# Changing a nanobody against a bacterial DUF6985 domain-containing protein

The target is a bacterial DUF6985 domain-containing protein.

Target sequence: MNKQKINVWGRDFELDVVYDCYEGEEVLSTQREALERFLTMPILISDSKKAVENYCLNRNSDEIGAQSVENIFKYVIPKSLYIQRTADDSRVVALMCAYKFDVDNGIAVVFKNERFDRVGTQNIIL

Starting nanobody, numbered sequentially along the chain: DVQLQASGGGSVQAGGSLRLSCVASQNIFSIIFSGWYRQVPGSQRERVALIRRTSTDYAGSVEGRFTISRDNAKNSIYLQMNNLKPEDSAVYYCRALDKGNYWGQGTQVTVSS

This is the structural model for those sequences.
Amino acid sequence: MNKQKINVWGRDFELDVVYDCYEGEEVLSTQREALERFLTMPILISDSKKAVENYCLNRNSDEIGAQSVENIFKYVIPKSLYIQRTADDSRVVALMCAYKFDVDNGIAVVFKNERFDRVGTQNIIL
Amino acid sequence: DVQLQASGGGSVQAGGSLRLSCVASQNIFSIIFSGWYRQVPGSQRERVALIRRTSTDYAGSVEGRFTISRDNAKNSIYLQMNNLKPEDSAVYYCRALDKGNYWGQGTQVTVSS
């Protein structure tokens, strides 16, 4: 089981690294590169915090009971890094998180080619 | 390590039905995510149906015709496929994702007009 220590929004986590890899096949070189490049750019994760807070407020402001998110970890807990298998040589990494207000679908924070791409349920990357 | 075994494929005429089964070597389908994907030669695997603890999701092209279900006592998920069309022909793969990512080996579905 592959694990990676990573600072997410100011707190250290030990996250599982999950490659989308077909049965009997190997992880693609683009997938290995995606993780390697992502890990050299911690600013990507830190810059995503606002987008994730906005996602939470847009969906669950009533449950949060405030106009801002003072402690993101009250609602969102990172669990793993998912490395997508792509056919077009793009490098796609998703930070897969538990979400207090959607235990079933969670949150995915998607980064593509070393840039923040989007936030949604985990289904957007699966 | 978890292994998934897909079965139930075959040949049918358009309008027919098939039921796919996927059995896991461990009790994993009660956890977070599982589903069915399909692949035609030369393409990536495309998502067909997902099942989570309390929800399901379907590709638009199969909604209303396909139903995903789970039987945790048998460590299995199923895909009931009704009103099959030739464009549904593909190799169908089951998938489970938890702390790891697991794919089955696939089962061929062929729909003739």

All structures and binding changes here are computed predictions, not measurements.

## Arg52Phe, Ser55Gly and Asn101Ser

In the binder's CDR2 loop, Arg52 hydrogen bonds to the target's Asp104, Asn105 and Asn123, and Ser55 to Asp104. Asn101, in CDR3, bonds to the target's Asp20. Should these three changes be adopted, the model predicts that the target will be held far more weakly.

Ser101 keeps its bond, but Phe52 merely rests against Asp104 and Gly55 hardly reaches it. Stripping polar groups from beside this acidic residue probably contributes. The starting design remains the running best.

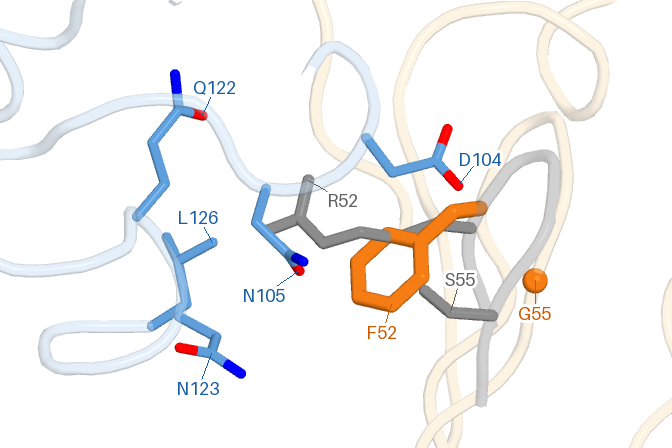
Arg52Phe and Ser55Gly near the target's Asp104, Asn105 and Asn123, with old side chains gray, new ones orange and target residues blue. Throughout, dashed lines are the polar contacts of just the one model drawn; the text counts only contacts that most of the models share.

## Phe33Lys, Ser55Asn and Arg95Phe

Phe33, in CDR1, lies against the target's Leu126, and Ser55 bonds to its Asp104. Arg95, in CDR3, forms a salt bridge with the target's Asp20 and a hydrogen bond to Tyr82. With these changes, the binder is predicted to grip the target far worse.

No reliable binding pose emerges, and the mutant is dropped. Putting a charge at a hydrophobic contact while removing one from a salt bridge plausibly mismatches both sites.

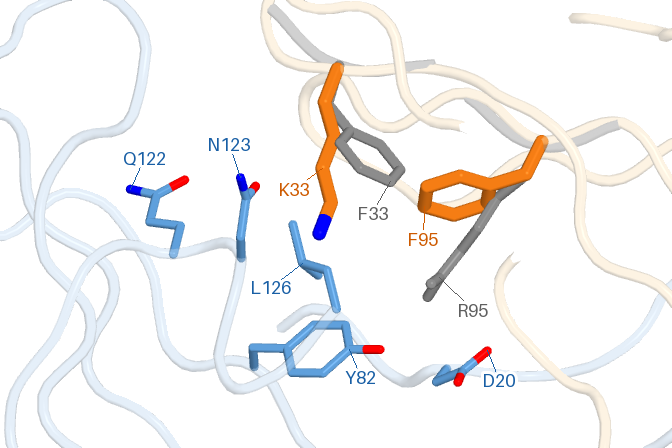
Phe33Lys and Arg95Phe laid onto the earlier pose, near the target's Asp20, Tyr82 and Leu126.

## Leu97Val

Leu97, in CDR3, nestles against the target's Tyr82 and Leu126. With Leu97Val, the binder's predicted hold on the target is about the same.

The shorter valine loses both contacts and only grazes the target's Val18, suggesting that leucine contributes little here. Leu97 stays.

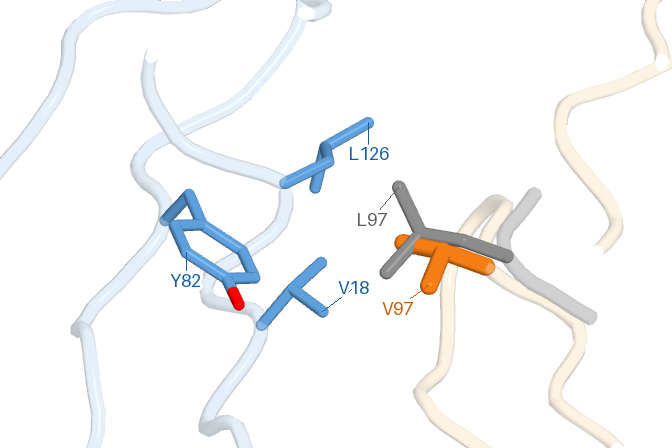
Leu97Val beside the target's Val18, Tyr82 and Leu126.

## Phe33Leu and Ser55Lys

Phe33 covers the target's Leu126, while Ser55 bonds to its Asp104 through both backbone and side chain. Think of this pair of changes as a predicted downgrade to binding.

Leu33 scarcely reaches Leu126, and the binder's Leu97 slips off the target's Tyr82. Lys55 leans on Asp104 without a hydrogen bond or salt bridge: opposite charges need suitable geometry to pair. Either change could be responsible, and neither is kept.

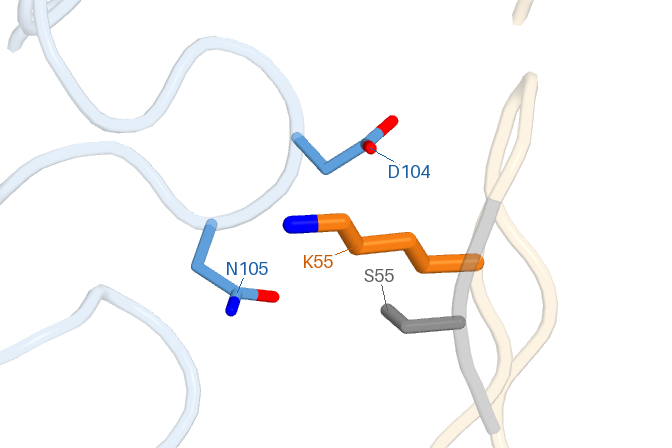
Ser55Lys beside the target's Asp104 and Asn105.

## Phe33Leu, Arg95His and Lys99Gln

Phe33 touches the target's Leu126, Arg95 engages Asp20 and Tyr82, and Lys99 in CDR3 skims Met1, Asp16 and Val18. Together, the changes are expected to weaken binding greatly.

The model cannot place this mutant with confidence, and it is discarded. Histidine is shorter than arginine and mostly uncharged, so a lost salt bridge is a likely contributor.

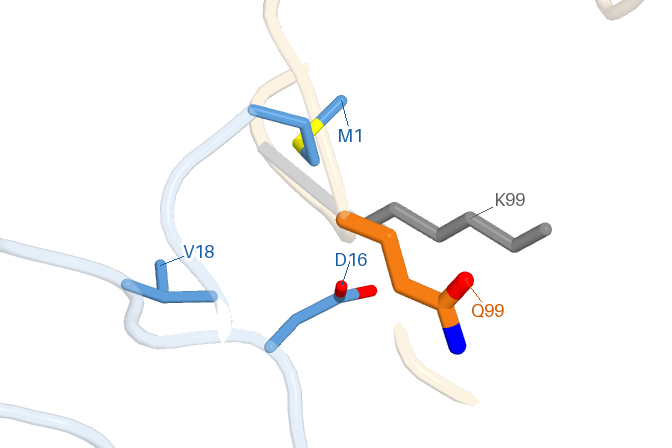
Lys99Gln near the target's Met1, Asp16 and Val18.

## Ser55Arg

Only Ser55, with its hydrogen bonds to the target's Asp104, changes here. In the model, the Ser55Arg mutant shows much reduced binding.

Arg55 only brushes Asp104 and Asn105, and the binder's Arg53 loses its backbone bond to Asp104. Serine's compact hydroxyl seems to fit this loop in a way that a long, charged side chain cannot, so it stays.

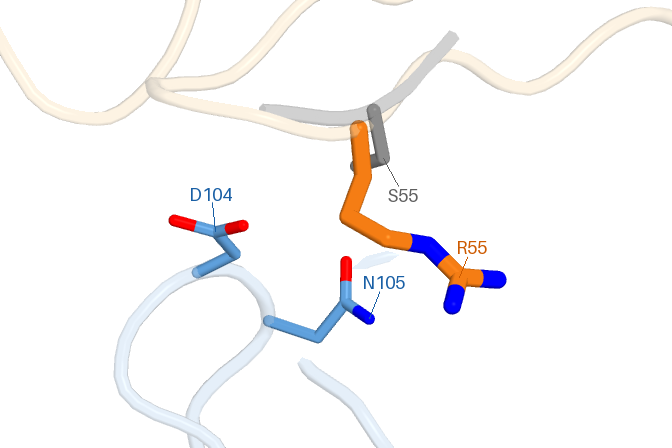
Ser55Arg beside the target's Asp104 and Asn105.

## Phe33Gln, Arg95Ile and Asn101Gly

Phe33 meets the target's Leu126, Arg95 and Asn101 both engage its Asp20, and Arg95 also bonds to Tyr82. Should these changes be adopted, the target is expected to be held more weakly.

The binder shifts position. Gln33 bonds to the backbone of the target's Asp104, Ile95 settles on Leu126, and Gly101 makes only faint contacts. New framework bonds apparently fail to repay the lost Asp20 contacts and the binder's Arg47 letting go of the target's backbone. The starting design stands.

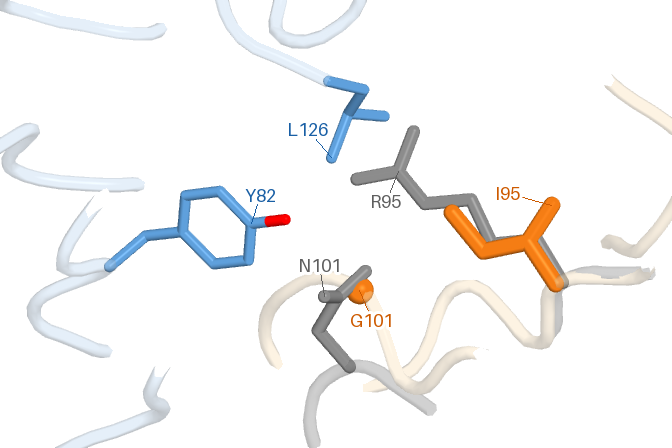
Asn101Gly and Arg95Ile near the target's Tyr82 and Leu126, with the old binder laid onto the new pose.

## Ile32Gln and Gly100Ala

Ile32, in CDR1, has no consistent contact with the target, and Gly100, in CDR3, grazes its Val18. With both changes, this binder is predicted to grip the target better.

Gln32 likewise finds no regular partner, and Ala100 still only grazes Val18, so the contacts do not explain the gain. This mutant becomes the running best.

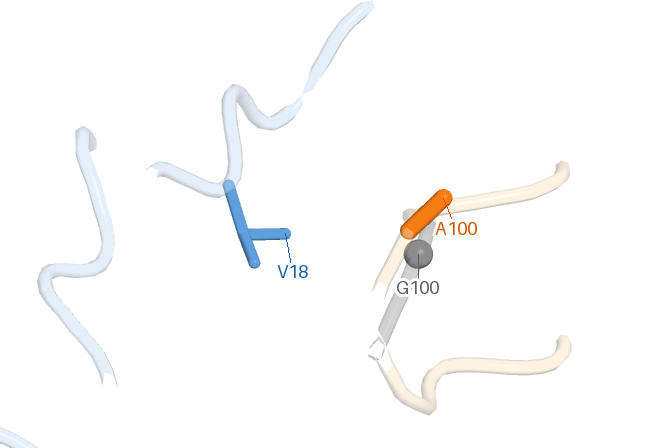
Gly100Ala beside the target's Val18.

## Arg53Lys

In the running best, Arg53 of CDR2 has only a glancing contact with the target's Asp104. With Arg53Lys, the modelled hold on the target is essentially unchanged.

Lys53 keeps the positive charge and bonds to Asp104 through its backbone, which needs no particular side chain. That may be why the two are interchangeable. Arg53 is retained.

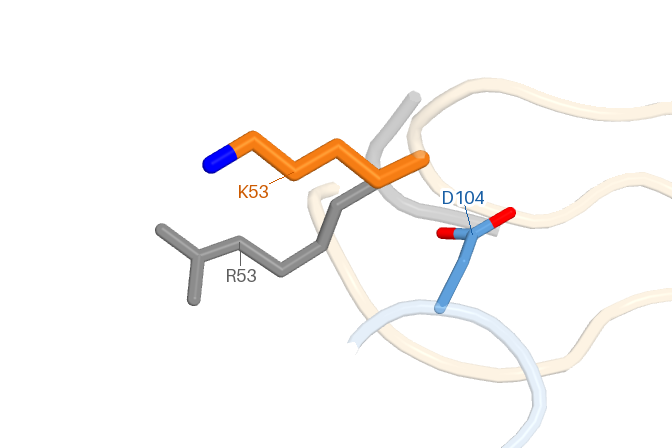
Arg53Lys beside the target's Asp104.

## Asp98Tyr and Ala100Phe

The binder's Asp98 and Ala100, both in CDR3, lightly touch the target's Val18. Think of these two aromatic replacements as a downgrade to predicted binding.

Tyr98 finds no lasting contact, Phe100 only skims the target's Met1 and Val18, and the binder's Leu97 leaves the target's Tyr82. The added bulk may disturb the loop without burying much surface. Neither change is kept.

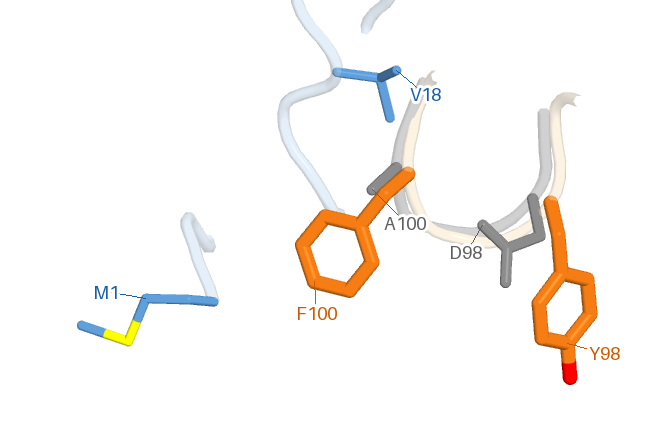
Ala100Phe and Asp98Tyr near the target's Met1 and Val18.

## Leu97Tyr and Asn101Phe

Leu97 rests on the target's Tyr82, and Asn101 bonds to its Asp20. The two changes are expected to weaken binding.

Phe101 gives up the Asp20 bond and spreads over the target's Val18, Tyr82 and Leu126, while Tyr97 only brushes Val18. The binder's Arg47 also loses its bond to the Leu126 backbone. The two rings may be competing for one patch, and the running best stays as it is.

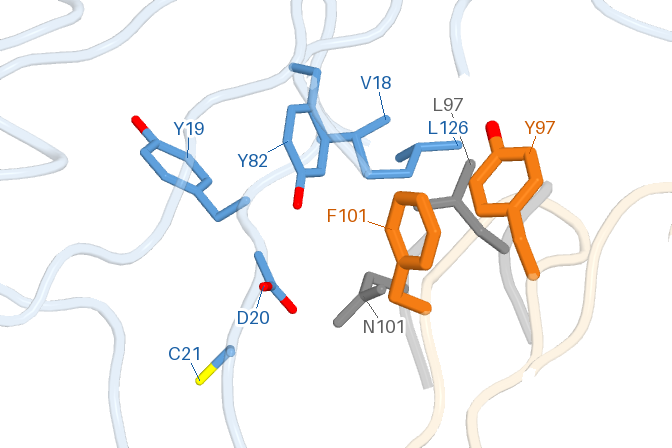
Asn101Phe and Leu97Tyr near the target's Val18, Asp20, Tyr82 and Leu126.

## Thr54Arg

Thr54, in CDR2, bonds to the target's Asp104 through both its backbone and its hydroxyl. The Thr54Arg mutant shows about the same computed binding.

Arg54 keeps only the backbone bond and forms no salt bridge. The hydroxyl's bond therefore seems dispensable in this design. The change is not carried forward.

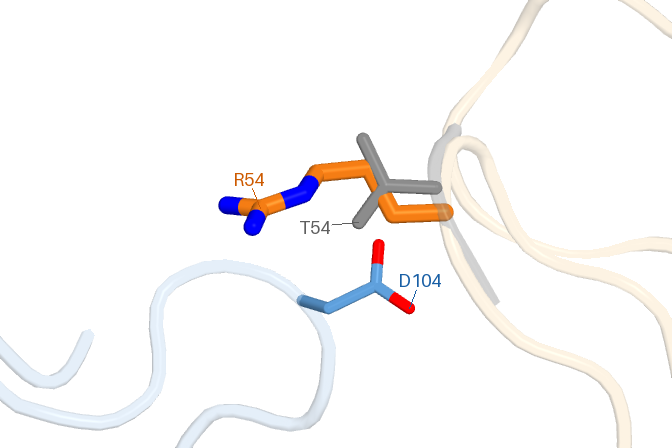
Thr54Arg beside the target's Asp104.

## Thr54Asn

The same threonine, doubly bonded to the target's Asp104, now becomes a small amide. Should Thr54Asn be adopted, the model expects the target to be held about equally tightly.

Again only the backbone bond survives. Two quite different side chains giving the same result suggests a tolerant position. Thr54 stays.

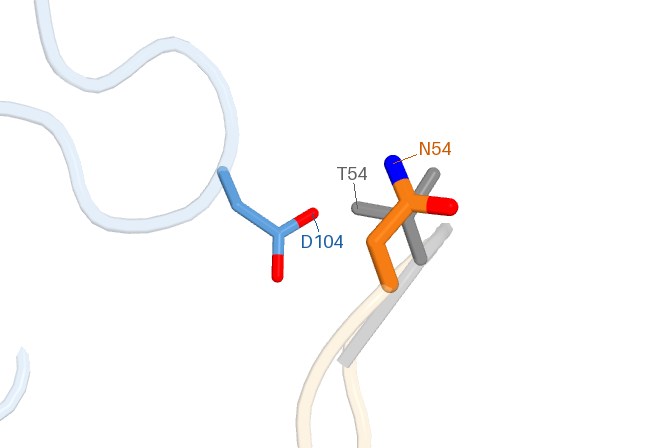
Thr54Asn beside the target's Asp104.

## Leu97Tyr

Leu97, resting on the target's Tyr82, now changes by itself. With Leu97Tyr, the binder grips the target better in the model.

Tyr97 lies across the target's Val18, Tyr82, Met96 and Leu126. Its ring probably fills a largely hydrophobic patch that leucine and valine leave mostly uncovered. The earlier pairing differs only by Asn101Phe, which implicates that change in the earlier loss. Leu97Tyr joins Ile32Gln and Gly100Ala in the running best.

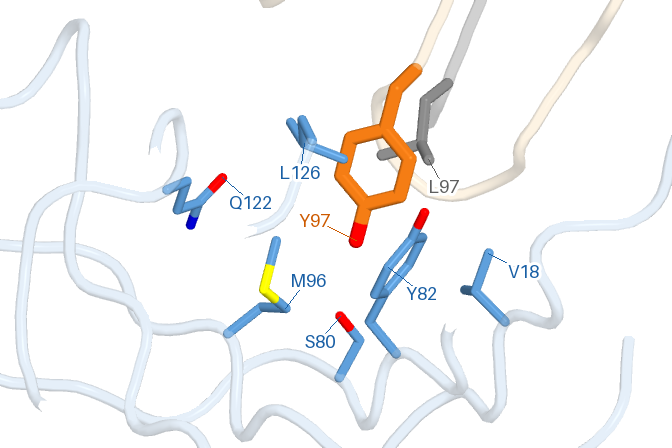
Leu97Tyr among the target's Val18, Tyr82, Met96 and Leu126.

## Arg52Phe, Ser55Gly and Lys99Arg

Arg52 bonds to the target's Asp104, Asn105 and Asn123, Ser55 bonds to Asp104, and Lys99 skims Met1, Asp16 and Val18. With these changes, the predicted hold on the target loosens sharply.

Phe52 just brushes Asn105, Gly55 loses regular contact, and Arg99 remains peripheral. The binder's Gln32 and Phe33 reach the target's Gln122, apparently too little to offset the lost CDR2 bonds. Arg52Phe and Ser55Gly, shared with the first mutant, are the likely culprits. Nothing is kept.

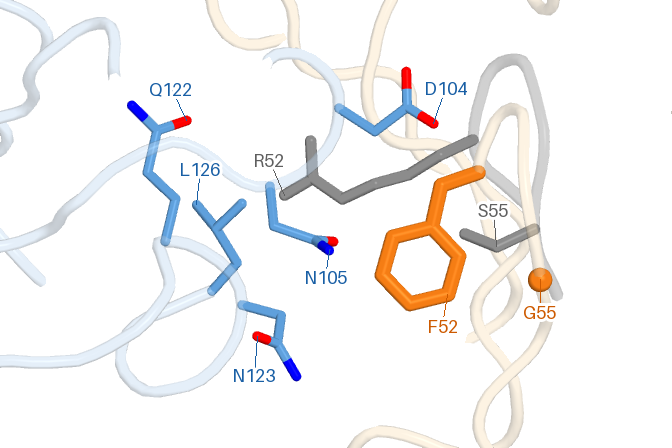
Arg52Phe and Ser55Gly near the target's Asp104, Asn105, Gln122 and Asn123.

## Phe33Ala, Arg52Asn and Arg95His

Phe33 covers the target's Leu126, Arg52 bonds to Asp104, Asn105 and Asn123, and Arg95 engages Asp20 and Tyr82. Think of this combination as a large predicted downgrade to binding.

No dependable pose is found, and the mutant is set aside. Shortening a contact residue in all three CDRs probably removes too much support at once.

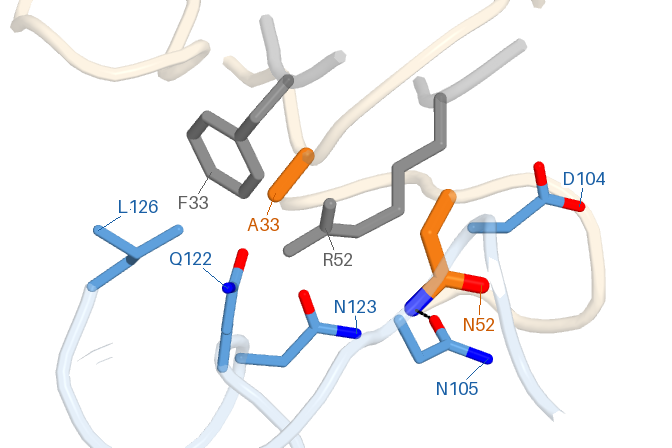
Arg52Asn and Phe33Ala near the target's Asp104, Asn105, Asn123 and Leu126.

## Ser34Met

Ser34, in CDR1, makes no regular contact with the target. Ser34Met is expected to weaken binding.

Met34 makes none either, so its effect is probably indirect. The binder's Phe33 gains contact with the target's Gln122 and its Asp57 bonds to Asn123, but Arg52 loses its bonds to Asn123 and the Asp104 backbone. Methionine may reposition the loops in a way that suits Arg52 poorly. The running best is unchanged.

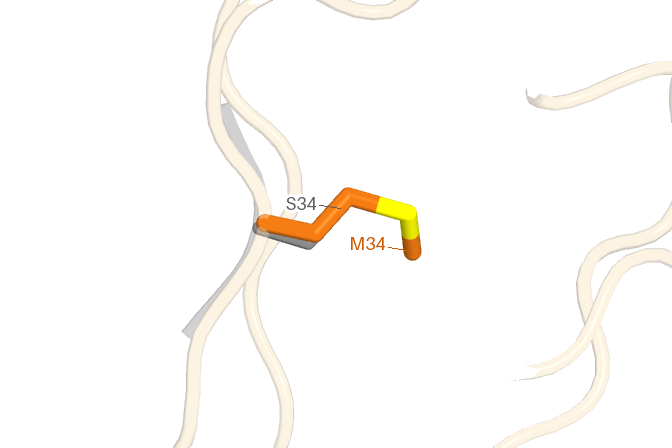
Ser34Met, with no target residue near enough to be drawn.

## Thr54Lys, Ser55Gly and Ala100Pro

Thr54 and Ser55 both bond to the target's Asp104, and Ala100 grazes its Val18. This mutant shows greatly reduced binding in the model.

It has no convincing pose and is dropped. Position 54 tolerates other side chains, so the likelier causes are losing Ser55 or constraining CDR3 with proline, though neither is tested alone.

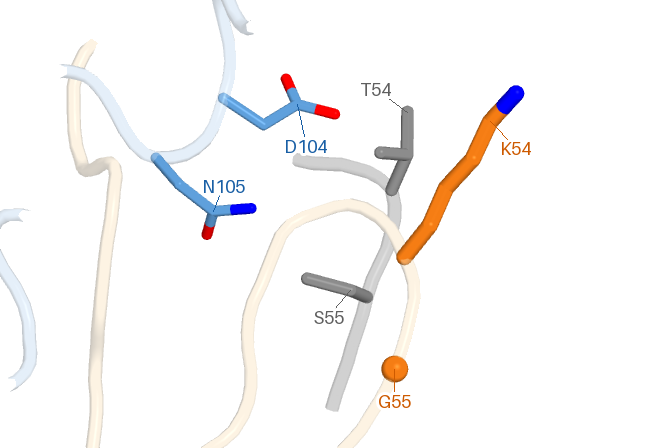
Thr54Lys and Ser55Gly beside the target's Asp104 and Asn105.

## Ser34Met, Arg52Ser and Ala100Gly

Ser34 has no regular partner, Arg52 bonds to the target's Asp104, Asn105 and Asn123, and Ala100 grazes Val18. Should these changes be adopted, the target is predicted to be held more tightly.

Ser52 bonds to Asn105, Met34 still stays clear of the target, and the restored Gly100 grazes Val18. The binder's Gln32 now bonds to the target's Gln122, and Phe33 gains contact with Asn105 and Gln122, although Arg47, Arg53 and Thr54 each lose a bond involving backbone atoms.

Ser34Met alone is unfavorable, so context matters. Perhaps the small serine makes room for CDR1 to settle against the target, but no single change can be credited. This mutant becomes the running best.

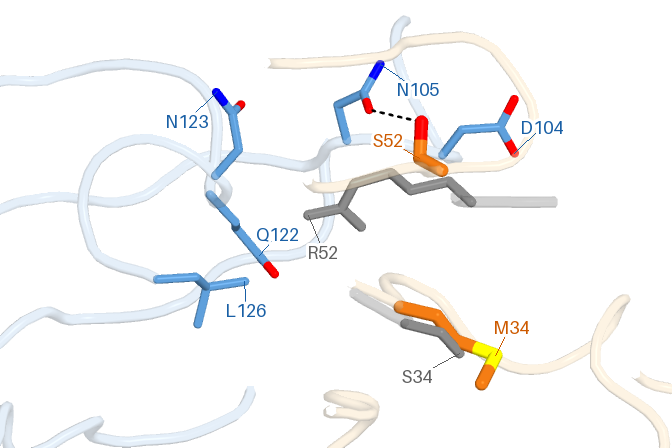
Arg52Ser and Ser34Met, with the target's Asp104, Asn105, Gln122, Asn123 and Leu126.

## The resulting design

The best design overall carries Ile32Gln, Ser34Met, Arg52Ser and Leu97Tyr, with position 100 back to glycine. It is predicted to bind far better than the start, and its interface is modelled with confidence.

Final sequence: DVQLQASGGGSVQAGGSLRLSCVASQNIFSIQFMGWYRQVPGSQRERVALISRTSTDYAGSVEGRFTISRDNAKNSIYLQMNNLKPEDSAVYYCRAYDKGNYWGQGTQVTVSS

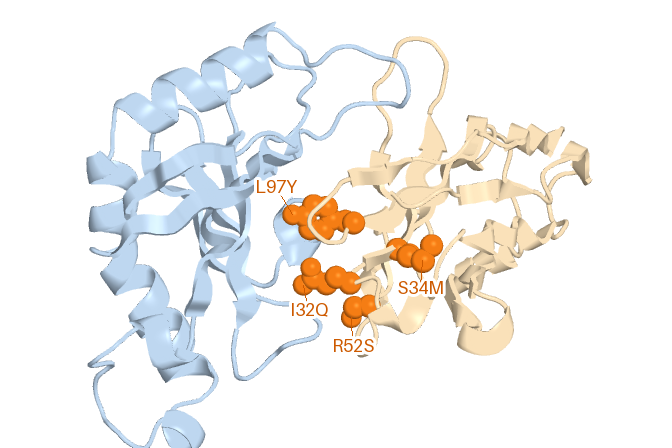
The final complex, with the target pale blue, the binder pale orange and side chains that differ from the start as orange spheres.

## What this target wants from a binder

The predictions favor tyrosine at binder position 97, covering the target's Tyr82, Met96 and Leu126. They also favor keeping Arg95 for the target's Asp20 and Tyr82, and Phe33 against its Asn105, Gln122, Asn123 and Leu126. These two are only ever replaced in combinations, but every such mutant fares worse.

Facing the target's Asp104 and Asn105, the model prefers small hydrogen-bonding side chains: Ser55, and Ser52 in the company of Met34. Positions 53 and 54 tolerate the polar replacements tried singly. Around these sites, the binder's Gln32 bonds to the target's Gln122, Arg47 and Asp57 bond to Asn123, and the framework's Arg45 and Trp103 lie against Tyr22.

The predictions argue against long basic side chains at binder position 55, Phe52 paired with Gly55, Met34 while Arg52 remains, rings at both 98 and 100, and Phe101 beside Tyr97.